# Redesigning a minibinder against a Corynebacterium putative acyl carrier protein

Target, a putative acyl carrier protein from Corynebacterium: MELSQRLDLGKLGLDATTSDEPAPLEGDTMAQLAGLLVQVGAVEDADEISGTDTLDSLGVDSLTRIELAVRVEEQFGVQIDEGLWNSWATLSDAAAHLDQNSSP

Starting binder: PSEREIKLMAEEIAEIAKEIYNIAKKTGDVEVAKRELRMLREILRELEKMADYAKVFEAFKKAMRVIIDVERELAKL

Backbone model:
Amino acid sequence: MELSQRLDLGKLGLDATTSDEPAPLEGDTMAQLAGLLVQVGAVEDADEISGTDTLDSLGVDSLTRIELAVRVEEQFGVQIDEGLWNSWATLSDAAAHLDQNSSP
Amino acid sequence: PSEREIKLMAEEIAEIAKEIYNIAKKTGDVEVAKRELRMLREILRELEKMADYAKVFEAFKKAMRVIIDVERELAKL
């Protein structure tokens, strides 16, 4: 029972203020997606990314895709189910959807 | 193993990740904890290969969220 005692949301909320976070991702949606791909280790440099890339062309394995989905949800304030995730053929498709659904 | 069993294993991995953080907080061994979390990610990767991706997607997102949160908290130690 000791496993959950320090990671409950109530305890983390106090430490989750903005004071110690790394610099936020900058730029338009495509630039932010490129930064997330760097964060998950899919690419070394955001400049390697183009809108025609796919997760397959970048060699992103299935677990790393799940991590990317988690980080996209966090970054853009959206919910991604498996169907939505699979509907995006290219990074441009993803960016277009995120632009329409994360800009309220 | 069934998809239900695989989902339960992902939940167990999330609980183990929280334990790794609690131990690192007590010992100060952040590099050991990072290595252990990397091992948990590999186990999760192998479990995901054994399952229908569509059926386990949500459970694995939850487990990955916990791992990411633990990694962020480790960085503050």

All structures and outcomes described here came from computation, and none was measured in an experiment.

## Step 1: E15->A/F57->H/M64->E/K76->H

The binder's F57 rested against target I66, I80, D81, E82 and W85, and its M64 against target L63, E67 and V70. E15 and K76 had no stable partners. The predicted hold on the target became far looser.

The variant could not be placed reliably, so its contacts were unknown. Plausibly, polar side chains suited these largely hydrophobic sites poorly, especially a glutamate beside target E67. The starting binder remained the working design.

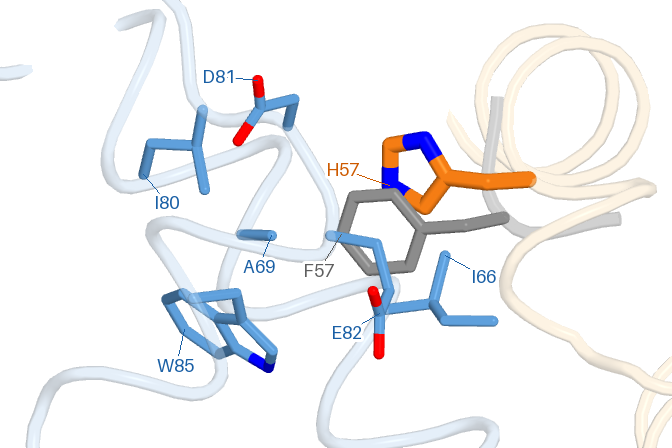
F57->H laid onto the earlier pose near target I66, I80 and W85, with the old side chain gray, the new one orange and target residues blue. The close-ups each come from a single predicted structure, whose polar contacts are dashed; the description keeps to bonds found in a majority of the models.

## Step 2: E15->A/K18->L

Neither of these residues in the binder's first helix had lasting contact with the target. The predicted outcome was essentially no change in affinity.

The binder shifted and L18 met target L7, apparently to little benefit. Neither replacement was kept.

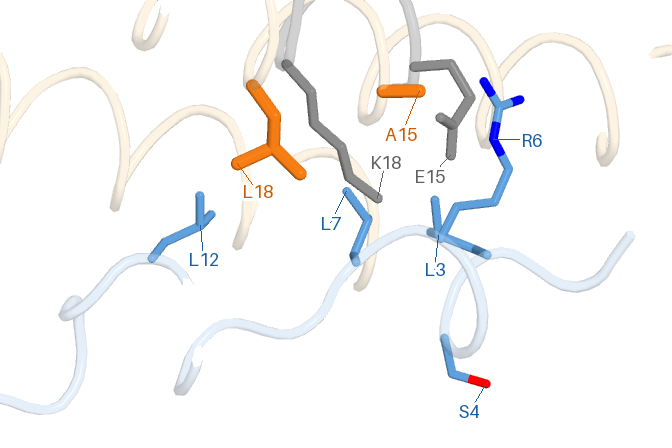
K18->L/E15->A, with target L3, R6 and L7.

## Step 3: K25->W/R45->H/K61->A/R72->Y

Binder R45 formed a salt bridge with target D61 and touched L63. Binder K61 lay against target I66, V70 and E73, pairing with E73 and hydrogen bonding to the I80 backbone. R72 paired with target E74, close to the positive R71, while K25 had no regular partner. The variant was predicted to bind less avidly than the working design.

In a shifted pose, H45 retained only target L63, A61 grazed I66 and V70, and Y72 hydrogen bonded to E21. W25 engaged nothing. The lost salt bridges with the acidic target were the likely cost, and the set was dropped.

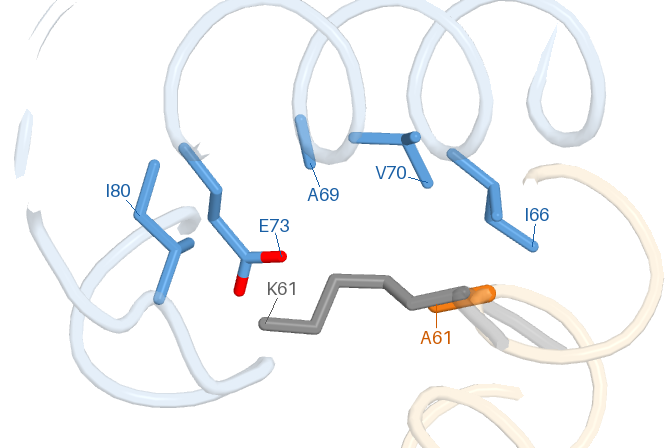
K61->A, with target I66, V70, E73 and I80.

## Step 4: K18->L/R65->Q

Binder R65 leaned on target V70 and hydrogen bonded to its backbone; K18 lay outside the interface. This pair was best read as neutral for predicted binding.

The pose moved, and L18 brushed target L14. Q65 still met target V70 and hydrogen bonded to E74, perhaps trading one polar contact for an equivalent. The working design stood.

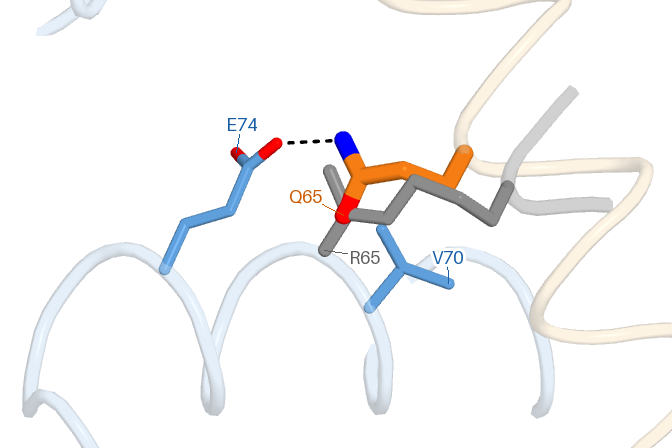
R65->Q, with target V70 and E74.

## Step 5: E15->G/E19->Q

Neither binder glutamate held on to the target. The modelled grip came out neither tighter nor looser.

Despite a shift in pose, G15 and Q19 found no partners either, which probably explained the indifference. Both were left behind.

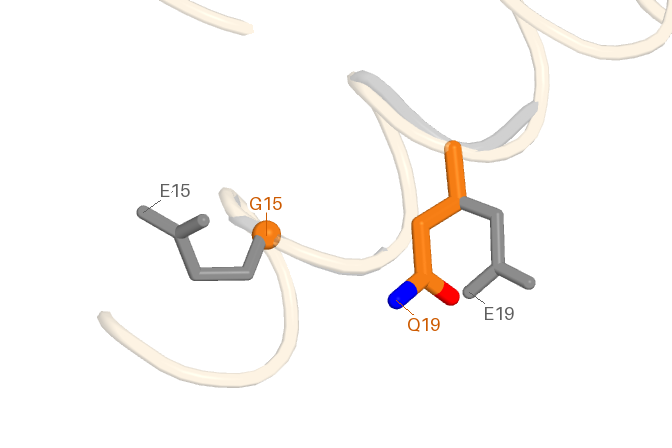
E19->Q/E15->G, with the old binder laid onto the new pose and no target residue near enough to draw.

## Step 6: N22->R/Y53->P

Binder Y53 sat against target S62, I66 and E82, whereas N22 made no consistent contact. The prediction showed about the same affinity.

Neither new residue engaged the target. As the binder moved, its K61 left target I66 and its E48 gained a hydrogen bond to the L63 backbone. Proline is often tolerated near the start of a helix, and the new bond may have offset the lost ring. The pair was not adopted.

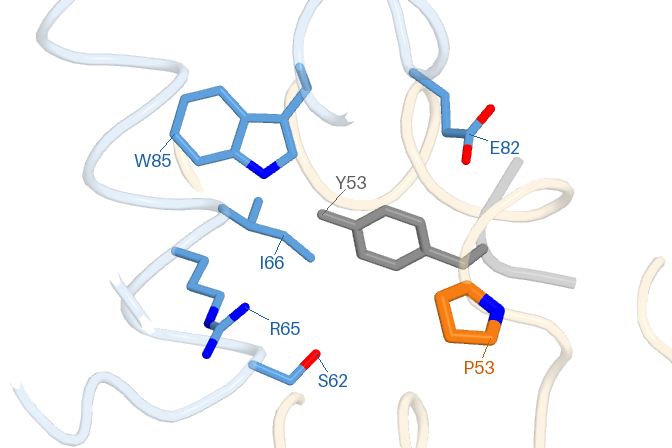
Y53->P, with target S62, I66 and E82.

## Step 7: E48->D/E73->N

Binder E48 hydrogen bonded to target S62, and the binder's own E73 had no steady partner. This variant was expected to bind about as well as the working design.

The pose adjusted, and the shorter D48 preserved the bond, so either acid seemed to serve. N73 stayed uninvolved. Nothing was carried forward.

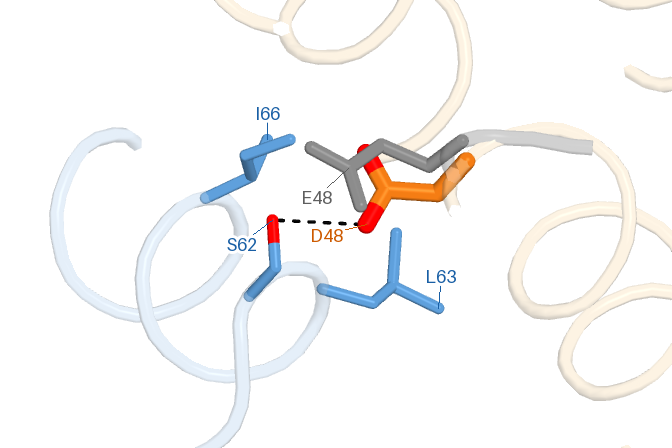
E48->D, with target S62, L63 and I66.

## Step 8: K18->R/E19->R/N22->R/I68->V

Of these binder residues, only I68 was in the interface, against target E67, V70 and R71. The set counted as neutral for computed binding.

The arginines found no partners in the shifted pose, and V68 only skimmed target E67 and R71. Full packing at position 68 thus appeared dispensable here. The working design was unchanged.

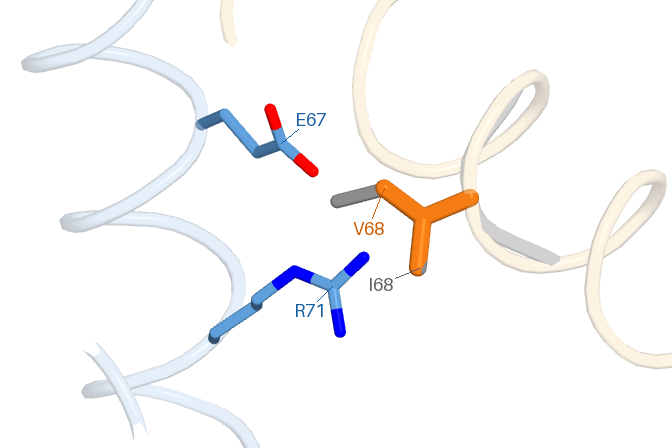
I68->V near target E67 and R71, with the old binder laid onto the new pose.

## Step 9: E19->K/F57->R

Binder F57 spanned target I66, I80, D81, E82 and W85, while E19 stood clear. The predicted hold loosened.

R57 kept only target W85, K19 grazed L3, and binder K61 no longer lay against target E73. Since earlier changes at position 19 had been tolerated, losing the ring was the likelier cause. Even with acids nearby, arginine seemed a poor substitute for phenylalanine's flat, nonpolar face. The pair was discarded.

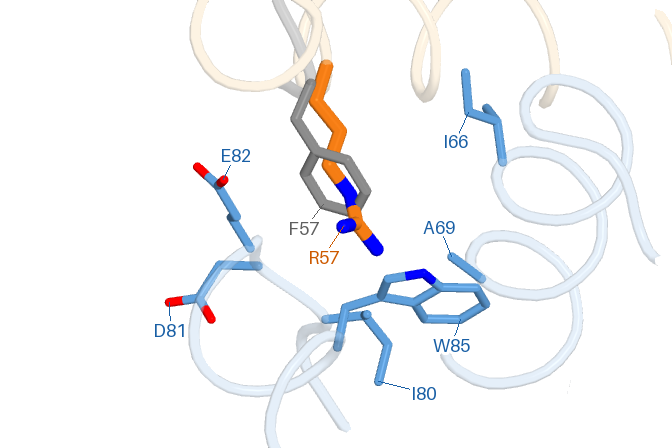
F57->R, with target I66, I80, E82 and W85.

## Step 10: E19->D/R45->K/F57->R/F60->V

Binder F57 and F60 both pressed on target I66, with F57 also covering I80, D81, E82 and W85. R45 engaged target D61 and L63, and E19 was free. The predicted outcome was a large loss of affinity.

K45 preserved the arginine's contacts, and D19 paired with target R6. R57 and V60 met only target I66. The pose shifted, taking binder Y53 off target S62 and I66, and binder A54 off E82. Removing neighbouring rings together probably undermined the central packing, and the set was rejected.

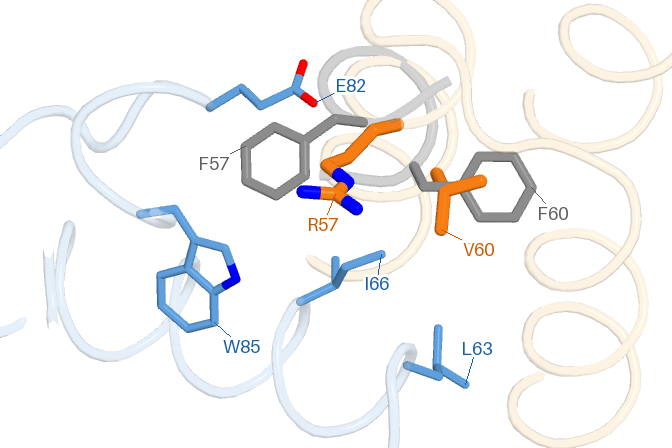
F57->R/F60->V near target L63, I66, E82 and W85, with the old binder laid onto the new pose.

## Step 11: E48->L/D69->R

Binder E48 offered its hydrogen bond to target S62, and D69 had no lasting contact. The variant was predicted to bind more avidly than the working design.

With a shift in pose, L48 nestled against target S62, L63 and I66. Covering this nonpolar patch seemed worth more than the bond that either acid had made. R69 found no partner, though it could have helped by making the binder less negative; the replacements were not tested separately. Both entered the working design.

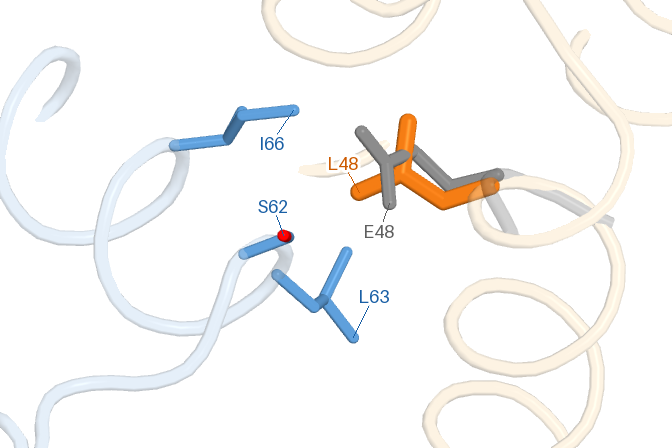
E48->L, with target S62, L63 and I66.

## Step 12: E31->R/A54->H/E58->M/A75->N

Binder A54 touched target E82, and E58 just reached I80 and D81. E31 and A75 were outside the interface. Together, the replacements amounted to a predicted upgrade to binding.

H54 hydrogen bonded to target E82 while resting against it, and M58 settled on D81. R31 and N75 stayed unengaged. Binder Y53 left target E82 and hydrogen bonded to W85, and binder F57 reached target A69. Removing an acid near target D81 and giving E82 a polar partner may both have helped. All four were carried forward.

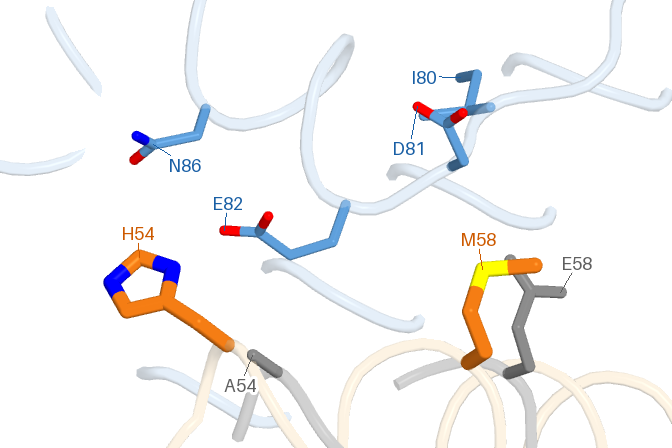
E58->M/A54->H, with target I80, D81, E82 and N86.

## Step 13: L48->I/F60->I

Binder L48 covered target S62, L63 and I66, and F60 also met I66. The modelled hold became looser.

The isoleucines kept the same partners, but binder Y53 lost its bond to target W85, and F57 lost A69. Shape may have mattered as well as hydrophobicity: isoleucine branches close to the backbone and could have seated the helices differently. Neither was retained.

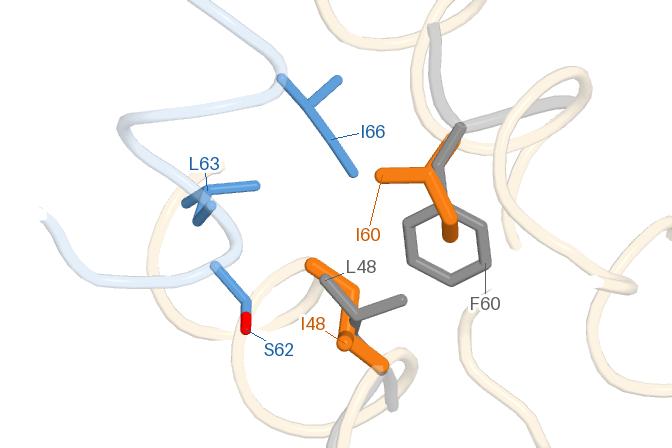
L48->I/F60->I near target S62, L63 and I66, with the old binder laid onto the new pose.

## Step 14: R45->W/L48->M/F60->T/M64->A

These binder residues gathered around target L63 and I66: R45 and M64 touched L63, F60 touched I66, and L48 touched both. R45 also paired with target D61, L48 met S62, and M64 reached E67 and V70. The prediction was a severe loss of affinity.

No trustworthy binding arrangement emerged. Shrinking the side chains at 60 and 64 while removing a salt bridge plausibly dismantled the core of the interface. The working design stayed.

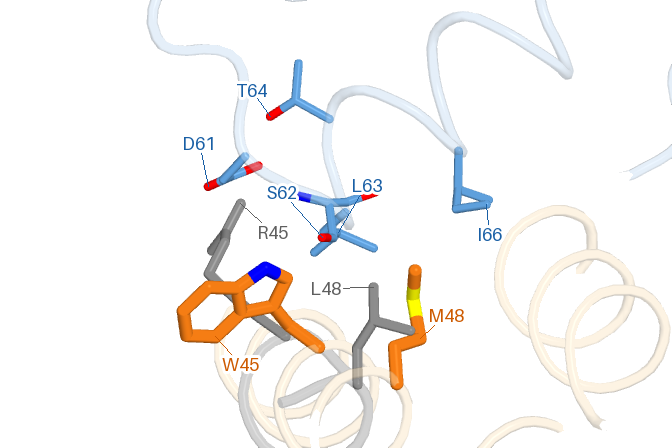
L48->M/R45->W, with target D61, S62, L63 and I66.

## Step 15: K61->L/R65->F/I68->V/R72->Y

Binder K61 and R65 now both paired with target E73, and R72 with E74. K61 also met target I66 and the I80 backbone, R65 touched V70, and I68 lay on E67, V70 and R71. The variant was expected to bind less avidly than the working design.

L61 met target I66, A69 and V70, F65 met V70 and E74, V68 kept only V70, and Y72 disengaged. Binder Y53 and F57 lost target W85 and A69, respectively. Nonpolar packing apparently could not repay the missing salt bridges, and the set was dropped.

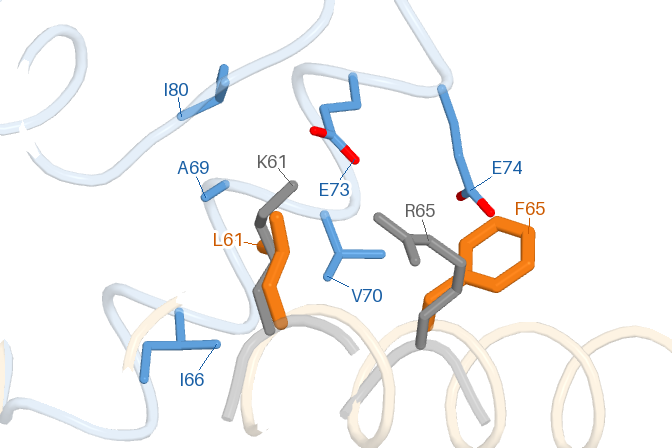
K61->L/R65->F, with target I66, V70, E73 and E74.

## Step 16: M58->L/R65->E/I68->V/R72->K

Binder M58 rested on target D81, R65 engaged V70 and E73, I68 covered E67, V70 and R71, and R72 paired with E74. This set was a predicted downgrade to binding.

V68 kept its partners, and K72 held target E74 while touching E21. L58 lost contact, and E65, still on target V70, brought negative charge near E73. Binder E71 paired with target R71 but approached the like-charged E67. Binder L48, Y53 and F57 lost target I66, W85 and A69, respectively. Since glutamine at 65 had been tolerated, repulsion was a reasonable suspect, alongside the lost packing. None of these replacements was kept.

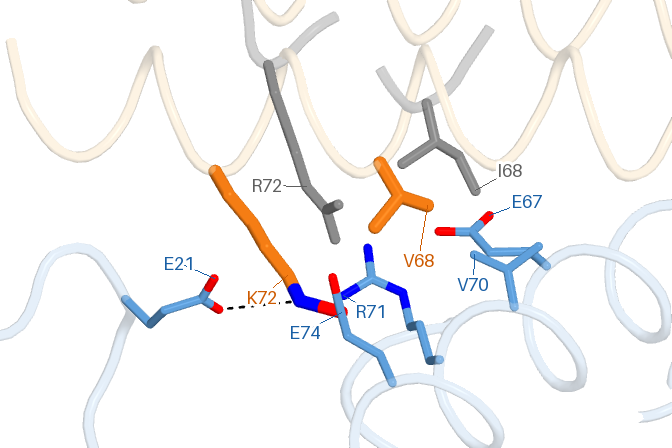
I68->V/R72->K, with target E21, E67, V70, R71 and E74.

## The final design

The best design came from step 12 and carried E31->R/E48->L/A54->H/E58->M/D69->R/A75->N. It was predicted to bind better than the start, with a confidently modelled interface.

Final binder: PSEREIKLMAEEIAEIAKEIYNIAKKTGDVRVAKRELRMLREILRELLKMADYHKVFMAFKKAMRVIIRVERELNKL

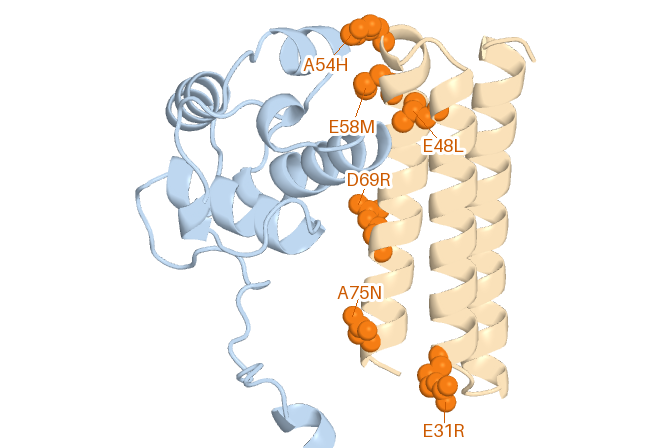
The final complex, with the target pale blue, the binder pale orange and side chains that differ from the start as orange spheres.

## What this target wants from a binder

The predictions favored a hydrophobic centre over target L63, I66, V70 and W85, supplied by binder L48, F57, F60 and M64. Every variant that replaced F57, F60 or M64 had weaker predicted binding, although always alongside other changes.

Around that centre, they favored positive side chains facing the target's acids: binder 45 toward D61, 61 toward E73, and 72 toward E74. Position 65 accepted arginine or glutamine. Beside target D81 and E82, the preferred design had a hydrogen-bonding histidine at 54 and an uncharged methionine at 58. Binder 53 and 68 looked more forgiving, and changes in the first helix brought no evident gain.

The predictions argued against polar or smaller side chains in the centre, against trading the salt bridges for nonpolar contacts, and against placing acids opposite target E67 or E73.